Antibody design against a charged, partly nonpolar face of a thiamine-binding protein

A site that mixes exposed nonpolar side chains with acids and bases poses a chemical problem: a binder must cover the greasy surface while compensating the charges it strips of water. The target here, an archaeal thiamine-binding protein, presented such a site across a helix and its neighboring loop and strand. The binder was an antibody Fv. Every structure and effect described here was predicted, and none came from measurement.

Target sequence: MRTVIVEFSVVPIGGGVSVSEFLVPALKELERRGIRYEVTAMSTIFEAEDIKEALDAIGAAHEAIFKTGIKRVITLIRIDDSGDKKVSMKKKVESLISKIKERS

Starting design: VH: EVQLVQSGAEVKKPGESLRISCKGSGYSFSDSDFEWVRQMPGKGLEWMGDIFPIVSEPNYSPSFQGHVTISADKSISTAYLQWSSLKASDTAMYYCARRSILTPGKGRYWGQGTLVTVSS VL: DIVMTQTPLSLPVTPGEPASISCKSSQSLKSSSSSFNRLTWYLQKPGQSPQLLIYWADERFSGVPDRFSGSGSGTDFTLKISRVEAEDVGVYYCQNILRDNPTFGQGTKLEIK

In silico complex, binder last:
Amino acid sequence: MRTVIVEFSVVPIGGGVSVSEFLVPALKELERRGIRYEVTAMSTIFEAEDIKEALDAIGAAHEAIFKTGIKRVITLIRIDDSGDKKVSMKKKVESLISKIKERS
Amino acid sequence: EVQLVQSGAEVKKPGESLRISCKGSGYSFSDSDFEWVRQMPGKGLEWMGDIFPIVSEPNYSPSFQGHVTISADKSISTAYLQWSSLKASDTAMYYCARRSILTPGKGRYWGQGTLVTVSS
Amino acid sequence: DIVMTQTPLSLPVTPGEPASISCKSSQSLKSSSSSFNRLTWYLQKPGQSPQLLIYWADERFSGVPDRFSGSGSGTDFTLKISRVEAEDVGVYYCQNILRDNPTFGQGTKLEIK
Repeated sequence: MRTVIVEFSVVPIGGGVSVSEFLVPALKELERRGIRYEVTAMSTIFEAEDIKEALDAIGAAHEAIFKTGIKRVITLIRIDDSGDKKVSMKKKVESLISKIKERS
Repeated sequence: EVQLVQSGAEVKKPGESLRISCKGSGYSFSDSDFEWVRQMPGKGLEWMGDIFPIVSEPNYSPSFQGHVTISADKSISTAYLQWSSLKASDTAMYYCARRSILTPGKGRYWGQGTLVTVSS
Repeated sequence: DIVMTQTPLSLPVTPGEPASISCKSSQSLKSSSSSFNRLTWYLQKPGQSPQLLIYWADERFSGVPDRFSGSGSGTDFTLKISRVEAEDVGVYYCQNILRDNPTFGQGTKLEIK
């Protein structure tokens, strides 16, 4: 069984200064789907069971942003899909922190 | 720091209108979700509904749909719970709670509650 | 609506002894393919607003003592207190957060014998 890690960010065109306002409808869509997500300084990260679920969720989140009245959005998407093992957002961060401590 | 301050206790008669408030304070409320929870005397917690003030789109529990109105004023970070005609069965403690959709795992911060008493 | 059923409704305990509270949902609180359970535990101490204990069924909120633990999956969940203290008195609630209508259990009143 594998987990797909999705990172996405939105760039509203002509939307003013507050990106969080445009992100709210997208996050509500992830919540309705029961997706556990984390908002970082630069992006939103979530886990999906497979690539199909990941793309369906991103599509819905992207479309929801237009409910704010914005006319154009650029959505950047990065997908980490380890085909032979299950990886979580928490495990990826813990692994990085452990490696940093080993090098210092 | 996020703080939630609810309006004071109310004593009302059946048929009267009432609006109670929940004011949040902090640096930003654009991501806030305000929820209302009823607790009847000696009973448990009942989720009534919520609103994101920035979207101004309330969502109601089916048990409360059409019985109350939830609204918000984003300019003063205040959520409201309103009855057009109170009933004795509306006697309860009413809590507001606030969460950020940006931090869904952080749970909620609760107001102190507003006691509403409806009696002849 | 998802019905949340807690047992027992009243739980008298001797200080220092363990306590266990069951919460069952009428529907699974995880997606068909997800390991995450959308369940939250609260404590309402006498005269106070509810406070968060556990989220995602088994994750302790910041500042919650490690004598509190949550477990379970799907429809069956348990809150455990390994050694009950006097300050643990109050009513414990589970709440589903699966959909736009997050329902509470009936509450379990924990009292010191």

Binder residues carry the label HC (heavy chain) or LC (light chain), and unlabeled residues belong to the target. Numbering runs sequentially along each chain and follows no antibody scheme.

At the start, HC Phe52, HC Ile54 and HC Ile101 lay against the helix bearing Glu21, Val24, Leu27 and Lys28, while HC Arg99 formed a salt bridge with Glu31. LC Phe36, LC Trp56 and LC Glu59 gathered around Arg36 in the adjoining loop.

1. The first step changed LC Ser32, which had no steady contact with the target, to Lys. This was expected to leave binding as it was, so the starting design remained the incumbent, the best design so far. The lysine only grazed Glu49 and Glu53, and LC Phe36 lost contact with Glu47. Merely placing a base near acids apparently earned little.

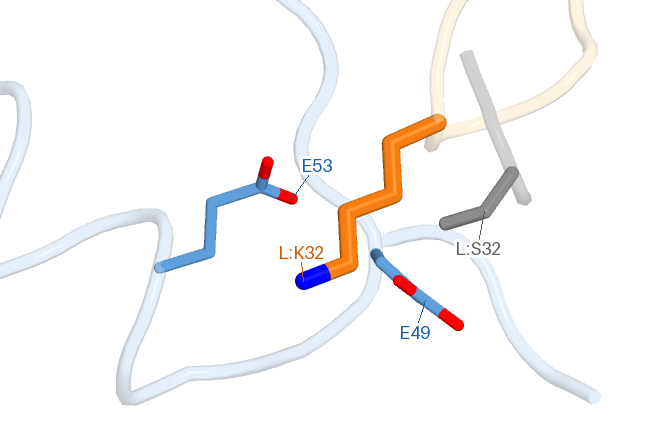
LC Ser32 to Lys is shown near Glu49 and Glu53, with the old binder laid onto the new pose, the old side chain gray, the new one orange and target residues blue. These views use one predicted model apiece and draw its polar contacts as dashes; the text follows the consensus of the predictions, so the two can differ.

2. HC Asp31, which brushed Val24, became Pro, and HC Pro104, which rested on Tyr37, became Leu. Predicted binding trailed far behind that of the incumbent. The variant could not be placed reliably on the target, so contacts could not explain the loss. Adding one proline and removing another may have disturbed the loop shapes.

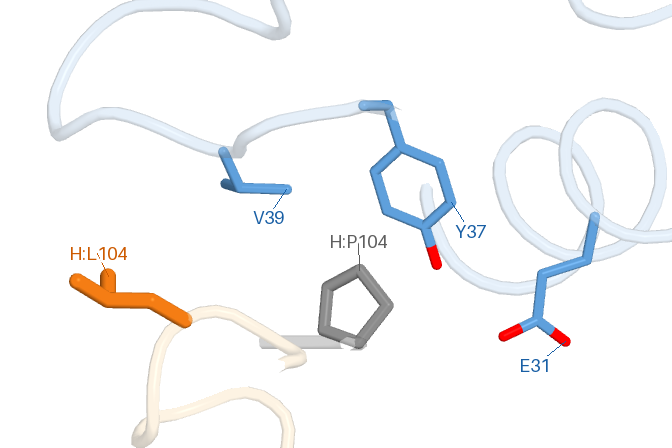
HC Pro104 to Leu is shown with Glu31, Tyr37 and Val39, the variant laid onto the earlier design's pose.

3. In CDR-H2, HC Phe52, which lay against Val24 and Lys28, became Leu, and HC Val55, which scarcely reached Val24, became Ile. Predicted affinity improved, and the variant became the incumbent. The leucine kept the same partners, while the isoleucine settled against Pro25, Lys67 and Thr68. Salt bridges appeared from HC Asp33 and HC Asp50 to Lys28 and from HC Glu57 to Arg32, although HC Ile101 and HC Leu102 gave up some packing. Together, the smaller and the larger side chain may have seated the loop so that nearby acids could reach the target's bases.

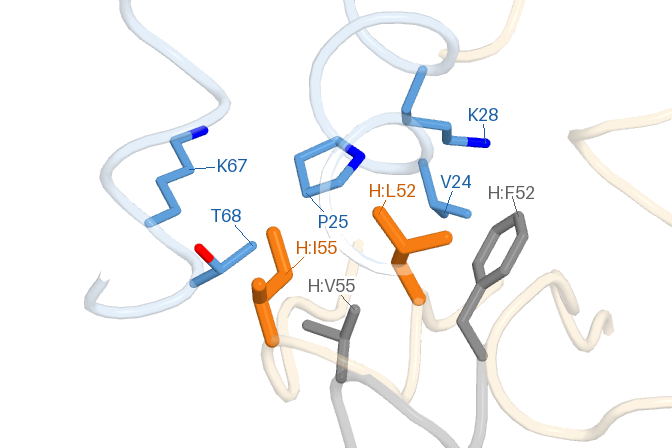
HC Phe52 to Leu and HC Val55 to Ile are shown with Val24, Pro25, Lys28, Lys67 and Thr68.

4. This step changed HC Ser100 to Pro, LC Ser32 to Lys, LC Ser33 to Gly and LC Arg99 to Gln. In the incumbent, HC Ser100 had no steady partner, LC Ser32 hydrogen-bonded to Glu53, LC Ser33 touched Glu47 and Ala48, and LC Arg99 lay against the like-charged Arg32. No net effect on binding was predicted, and the changes were dropped. The lysine and glutamine still touched Glu53 and Arg32 respectively, the glycine kept only faint contacts, and the proline found none. Relief of repulsion may have offset the lost interactions.

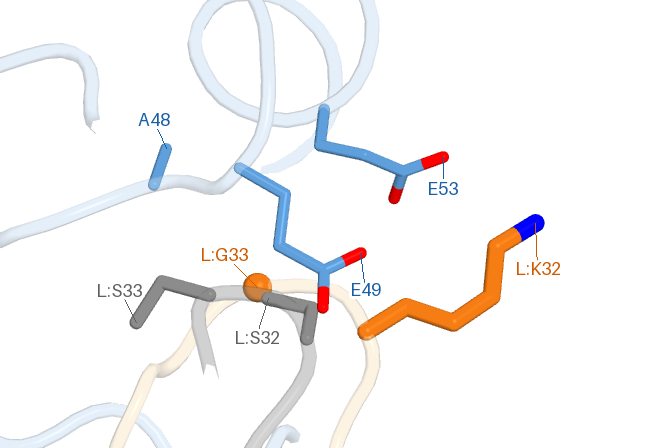
LC Ser33 to Gly and LC Ser32 to Lys are shown with Ala48, Glu49 and Glu53, the old binder laid onto the new pose.

5. HC Ile54, which touched Glu21 and Val24, became Val, and LC Ser32, hydrogen-bonded to Glu53, again became Lys. The variant likely tied with the incumbent on predicted binding and was not kept. Valine held the same partners, suggesting that the extra methyl group mattered little here. The lysine lay against Glu49 without forming a salt bridge.

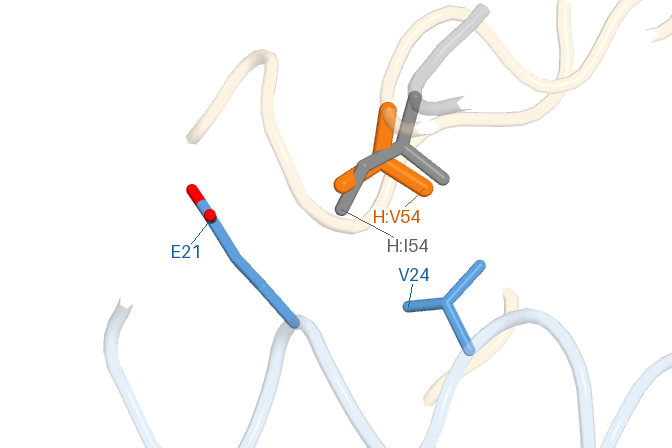
HC Ile54 to Val is shown with Glu21 and Val24.

6. HC Glu57, which formed salt bridges with Arg32 and Lys67, became Tyr. When this was modeled, the complex was destabilized. Tyrosine leaned on Arg32 and hydrogen-bonded to it, but a neutral ring was probably a poor substitute for a carboxylate between basic side chains.

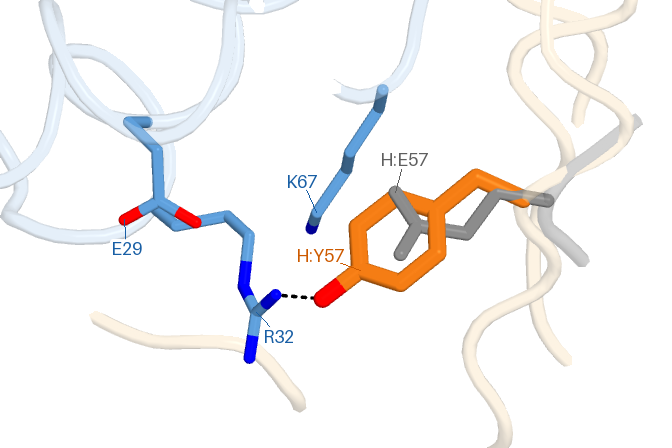
HC Glu57 to Tyr is shown with Glu29, Arg32 and Lys67.

7. The same salt-bridging HC Glu57 became Phe, while LC Ser34, which grazed Lys86, became Ala. The pair was expected to weaken binding. Phenylalanine only skimmed Lys67, and alanine stayed as marginal as the serine had been. Read alongside step 6, this pointed to the lost charge as the likely cause.

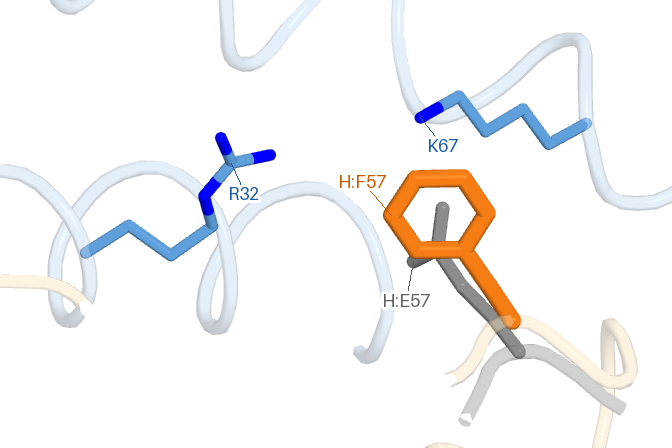
HC Glu57 to Phe is shown with Arg32 and Lys67.

8. HC Asp31, at the edge of Val24, became Thr, and LC Ser33, against Glu47 and Ala48, became Gly. Computed binding resembled that of the incumbent, which stayed. Threonine made fuller contact with Val24, but HC Leu102 lost its own contact there and the glycine had no steady partner. The gain and losses may have canceled.

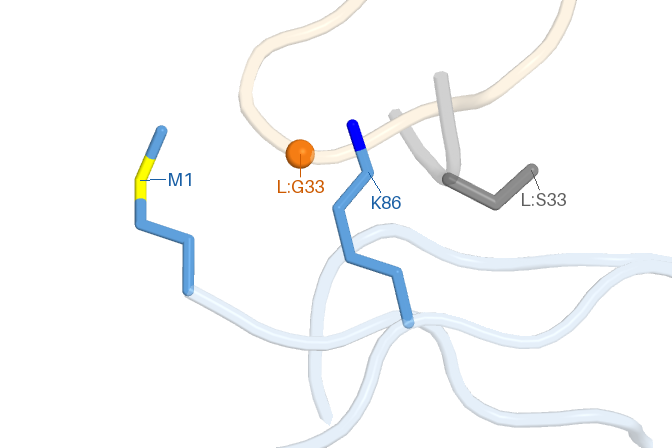
LC Ser33 to Gly is shown with Met1 and Lys86, the old binder laid onto the new pose.

9. This step changed HC Ile55 to Arg, HC Leu102 to Glu, LC Ser32 to Pro and LC Arg38 to Ser. The isoleucine had covered Pro25, Lys67 and Thr68, and the leucine Val24; LC Ser32 had hydrogen-bonded to Glu53, and LC Arg38 to the Gly34 backbone. Predicted affinity declined from that of the incumbent. HC Arg55 still touched Pro25 but brought positive charge beside Lys67, and the other new residues made only glancing contacts. HC Glu57 lost its bridge to Arg32, and packing around Val24 thinned. Putting charges into nonpolar contacts plausibly outweighed new hydrogen bonds from CDR-L1, though no change was isolated.

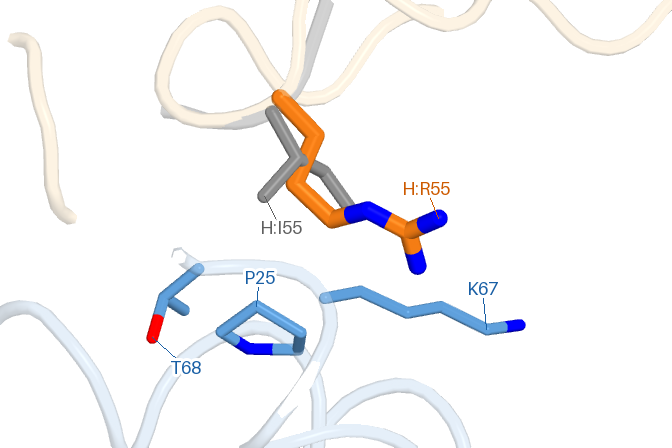
HC Ile55 to Arg is shown with Pro25, Lys67 and Thr68.

10. HC Ser30, which brushed Val24, became Met; HC Glu57, paired with Arg32 and Lys67, became Arg; HC Leu102, on Val24, became Phe; and HC Pro104, on Tyr37, became Trp. What followed was a large predicted impairment of binding. Phenylalanine spread across Ser20, Leu23, Val24, Leu27 and Val39, tryptophan covered Arg36 and Tyr37, and methionine stayed peripheral. The arginine, however, replaced salt bridges with a like charge near Lys67. That reversal probably cost more than the added packing could repay, although the bulky rings may also have hurt.

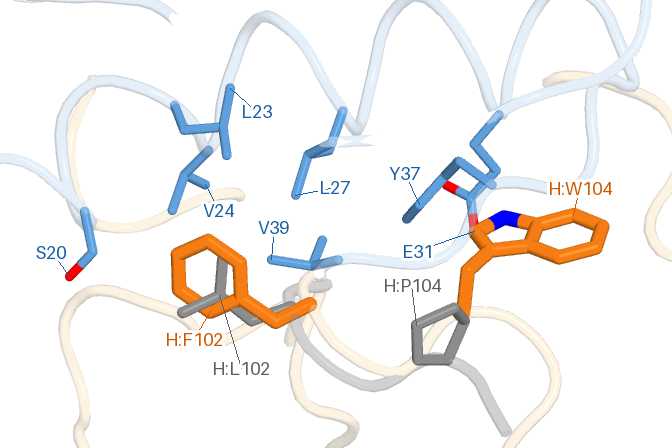
HC Leu102 to Phe and HC Pro104 to Trp are shown with Ser20, Leu23, Val24, Leu27, Glu31, Tyr37 and Val39.

11. HC Ile101, which sat on Val24 and Leu27 and made a backbone hydrogen bond with Tyr37, became Gln. Against the incumbent, the prediction was a likely tie on binding, and isoleucine stayed. Glutamine preserved those contacts, reached Lys28 and added hydrogen bonds to Glu31 and Tyr37. These may only have repaid the cost of taking its amide out of water.

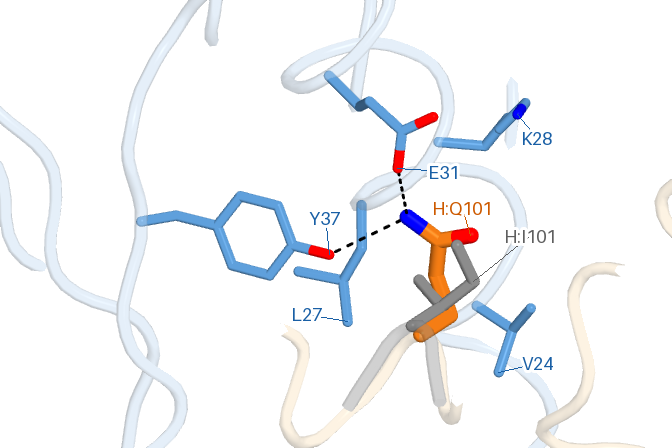
HC Ile101 to Gln is shown with Val24, Leu27, Lys28, Glu31 and Tyr37.

12. HC Asp31, still just grazing Val24, became Gly. The modeled stability of the complex was essentially unaffected, and the incumbent stood. Glycine made similarly faint contact, suggesting that the aspartate side chain contributed little.

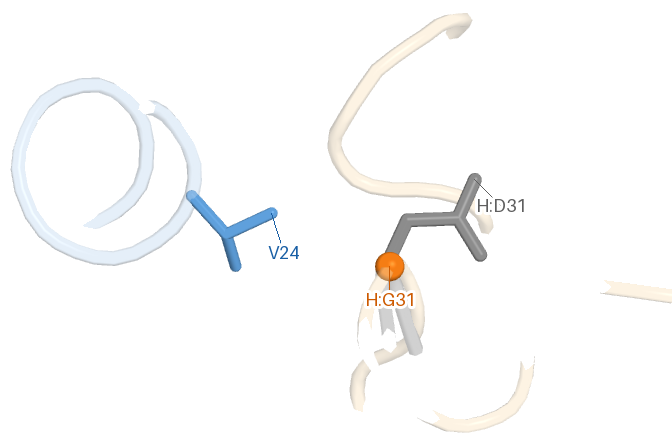
HC Asp31 to Gly is shown with Val24.

13. HC Pro58, which had no steady target contact, became Thr. This was expected to improve binding, and the variant became the incumbent. Threonine had no steady partner either, so contacts did not explain the gain. Releasing the proline's backbone constraint next to HC Glu57 was one possible cause.

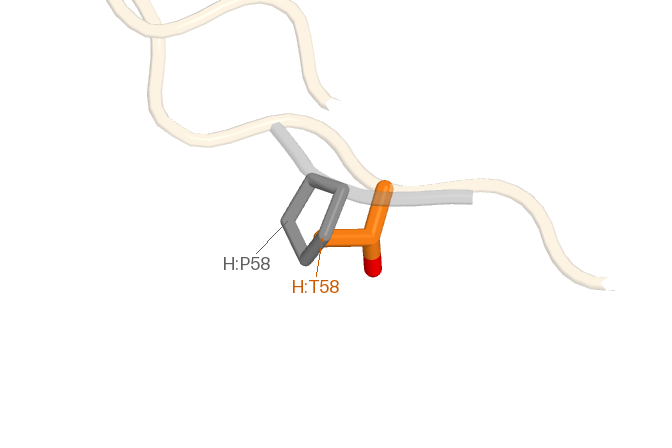
HC Pro58 to Thr is shown, with no target residue close enough to be drawn.

14. HC Ser30, now against Glu21, and LC Ser35, without a steady partner, both became Thr. Predicted binding resembled that of the incumbent, and neither change was kept at this step. LC Thr35 touched and hydrogen-bonded to Glu47, while HC Thr30 only skimmed Glu21 and Val24. A gain on one chain may have balanced a loss on the other.

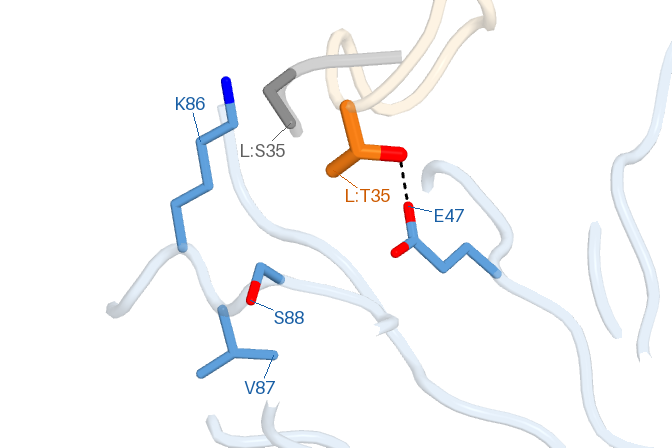
LC Ser35 to Thr is shown with Glu47, Lys86, Val87 and Ser88.

15. HC Ser30, on Glu21, became Thr; HC Pro104, on Tyr37, became Gly; LC Ser34, with no steady contact, became Gly; and LC Phe36, against Arg36 and Glu47, became Tyr. Predicted affinity improved, and all four changes passed into the new incumbent. Tyrosine stayed against Arg36 and added a hydrogen bond to its backbone. Threonine kept Glu21, HC Gly104 hardly reached Tyr37, and LC Gly34 remained free. The new hydrogen bond was a plausible contributor, but so was the backbone freedom of the glycines.

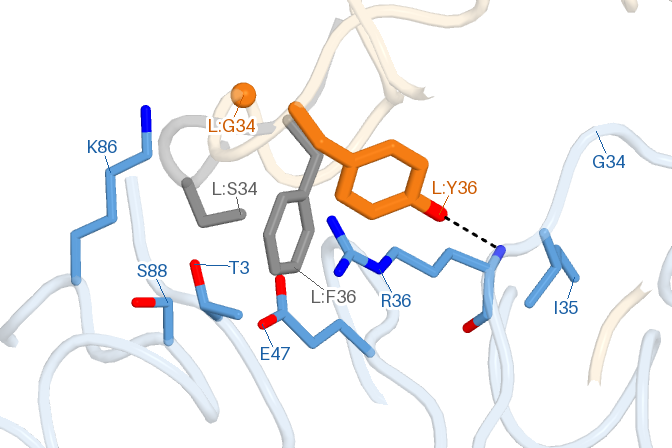
LC Phe36 to Tyr and LC Ser34 to Gly are shown with Thr3, Gly34, Ile35, Arg36, Glu47, Lys86 and Ser88.

16. This step changed HC Asp31 to Leu, HC Asp50 to Trp, LC Trp56 to Tyr and LC Glu59 to Ser. HC Asp31 had brushed Val24, and HC Asp50 had paired with Lys28 while lying near the like-charged Glu31. LC Trp56 had rested on Arg36, with which LC Glu59 formed a salt bridge. When the variant was modeled, the complex was destabilized. Leucine covered Ser20, Glu21 and Val24, and HC Trp50 met Lys28 and Arg32, but tyrosine scarcely reached Arg36 and serine had no steady partner. The lost ion pairs and looser hold on Arg36 probably outweighed the new packing and a new bridge from HC Lys106 to Glu38.

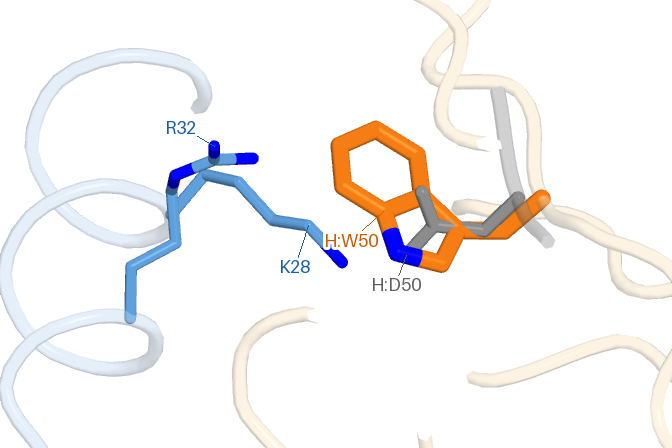
HC Asp50 to Trp is shown with Lys28 and Arg32.

17. HC Ile54, against Glu21 and Pro25, became Val, and LC Ser31, with no steady contact, became Leu. The pair likely lost to the incumbent on predicted binding. Valine kept those partners and added Val24, while leucine only grazed Arg33, Gly34 and Glu49. Hydrogen bonds from LC Ser32 to Glu53 and from LC Ser33 to Glu47 disappeared. Since valine had been tolerated in step 5, albeit in an earlier design, disturbance of CDR-L1 by the leucine seemed the likelier cause.

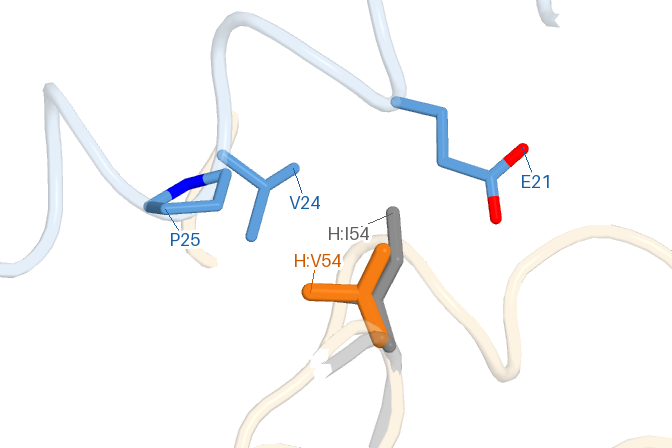
HC Ile54 to Val is shown with Glu21, Val24 and Pro25.

The best design overall came from step 15. It carried HC Ser30 to Thr, HC Phe52 to Leu, HC Val55 to Ile, HC Pro58 to Thr, HC Pro104 to Gly, LC Ser34 to Gly and LC Phe36 to Tyr. It was predicted to bind far better than the start, with moderate confidence in its modeled interface.

Final design: VH: EVQLVQSGAEVKKPGESLRISCKGSGYSFTDSDFEWVRQMPGKGLEWMGDILPIISETNYSPSFQGHVTISADKSISTAYLQWSSLKASDTAMYYCARRSILTGGKGRYWGQGTLVTVSS VL: DIVMTQTPLSLPVTPGEPASISCKSSQSLKSSSGSYNRLTWYLQKPGQSPQLLIYWADERFSGVPDRFSGSGSGTDFTLKISRVEAEDVGVYYCQNILRDNPTFGQGTKLEIK

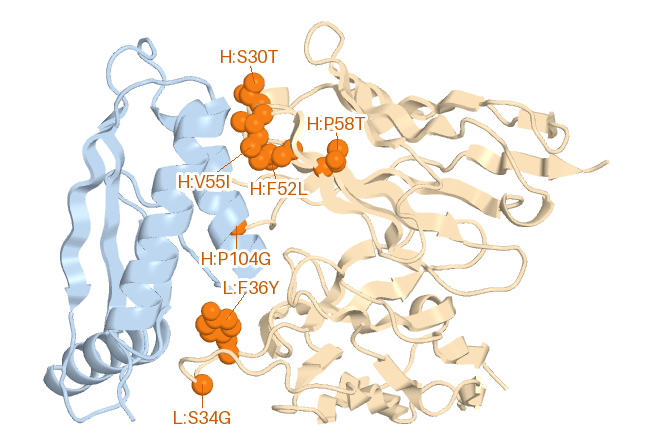
The whole final complex is shown with the target pale blue, the binder pale orange and the side chains that differ from the start as orange spheres.

The predictions favored medium-sized aliphatic side chains over the target's helix: HC Leu52 and HC Ile55, introduced together, worked alongside HC Ile54, HC Ile101 and HC Leu102 around Val24, Pro25 and Leu27. Glutamine could stand in for HC Ile101. Around this patch they favored complementary charges, most clearly HC Glu57 between Arg32 and Lys67. The best design also paired HC Asp33 and HC Asp50 with Lys28, HC Arg99 with Glu31, LC Asp100 with Arg32 and LC Glu59 with Arg36. It held Arg36 with the aromatic LC Tyr36 and LC Trp56, and offered small hydroxyl side chains from CDR-L1 to Glu47 and Glu53. Away from direct contact, HC Thr58 was preferred to proline.

The predictions disfavored trading salt-bridging acids for aromatic rings or for a positive charge, even when packing grew. With less certainty, because the changes came in groups, they also argued against charged replacements for HC Ile55 and HC Leu102, bulk in place of HC Gly104 or LC Ser31, and proline in place of HC Asp31.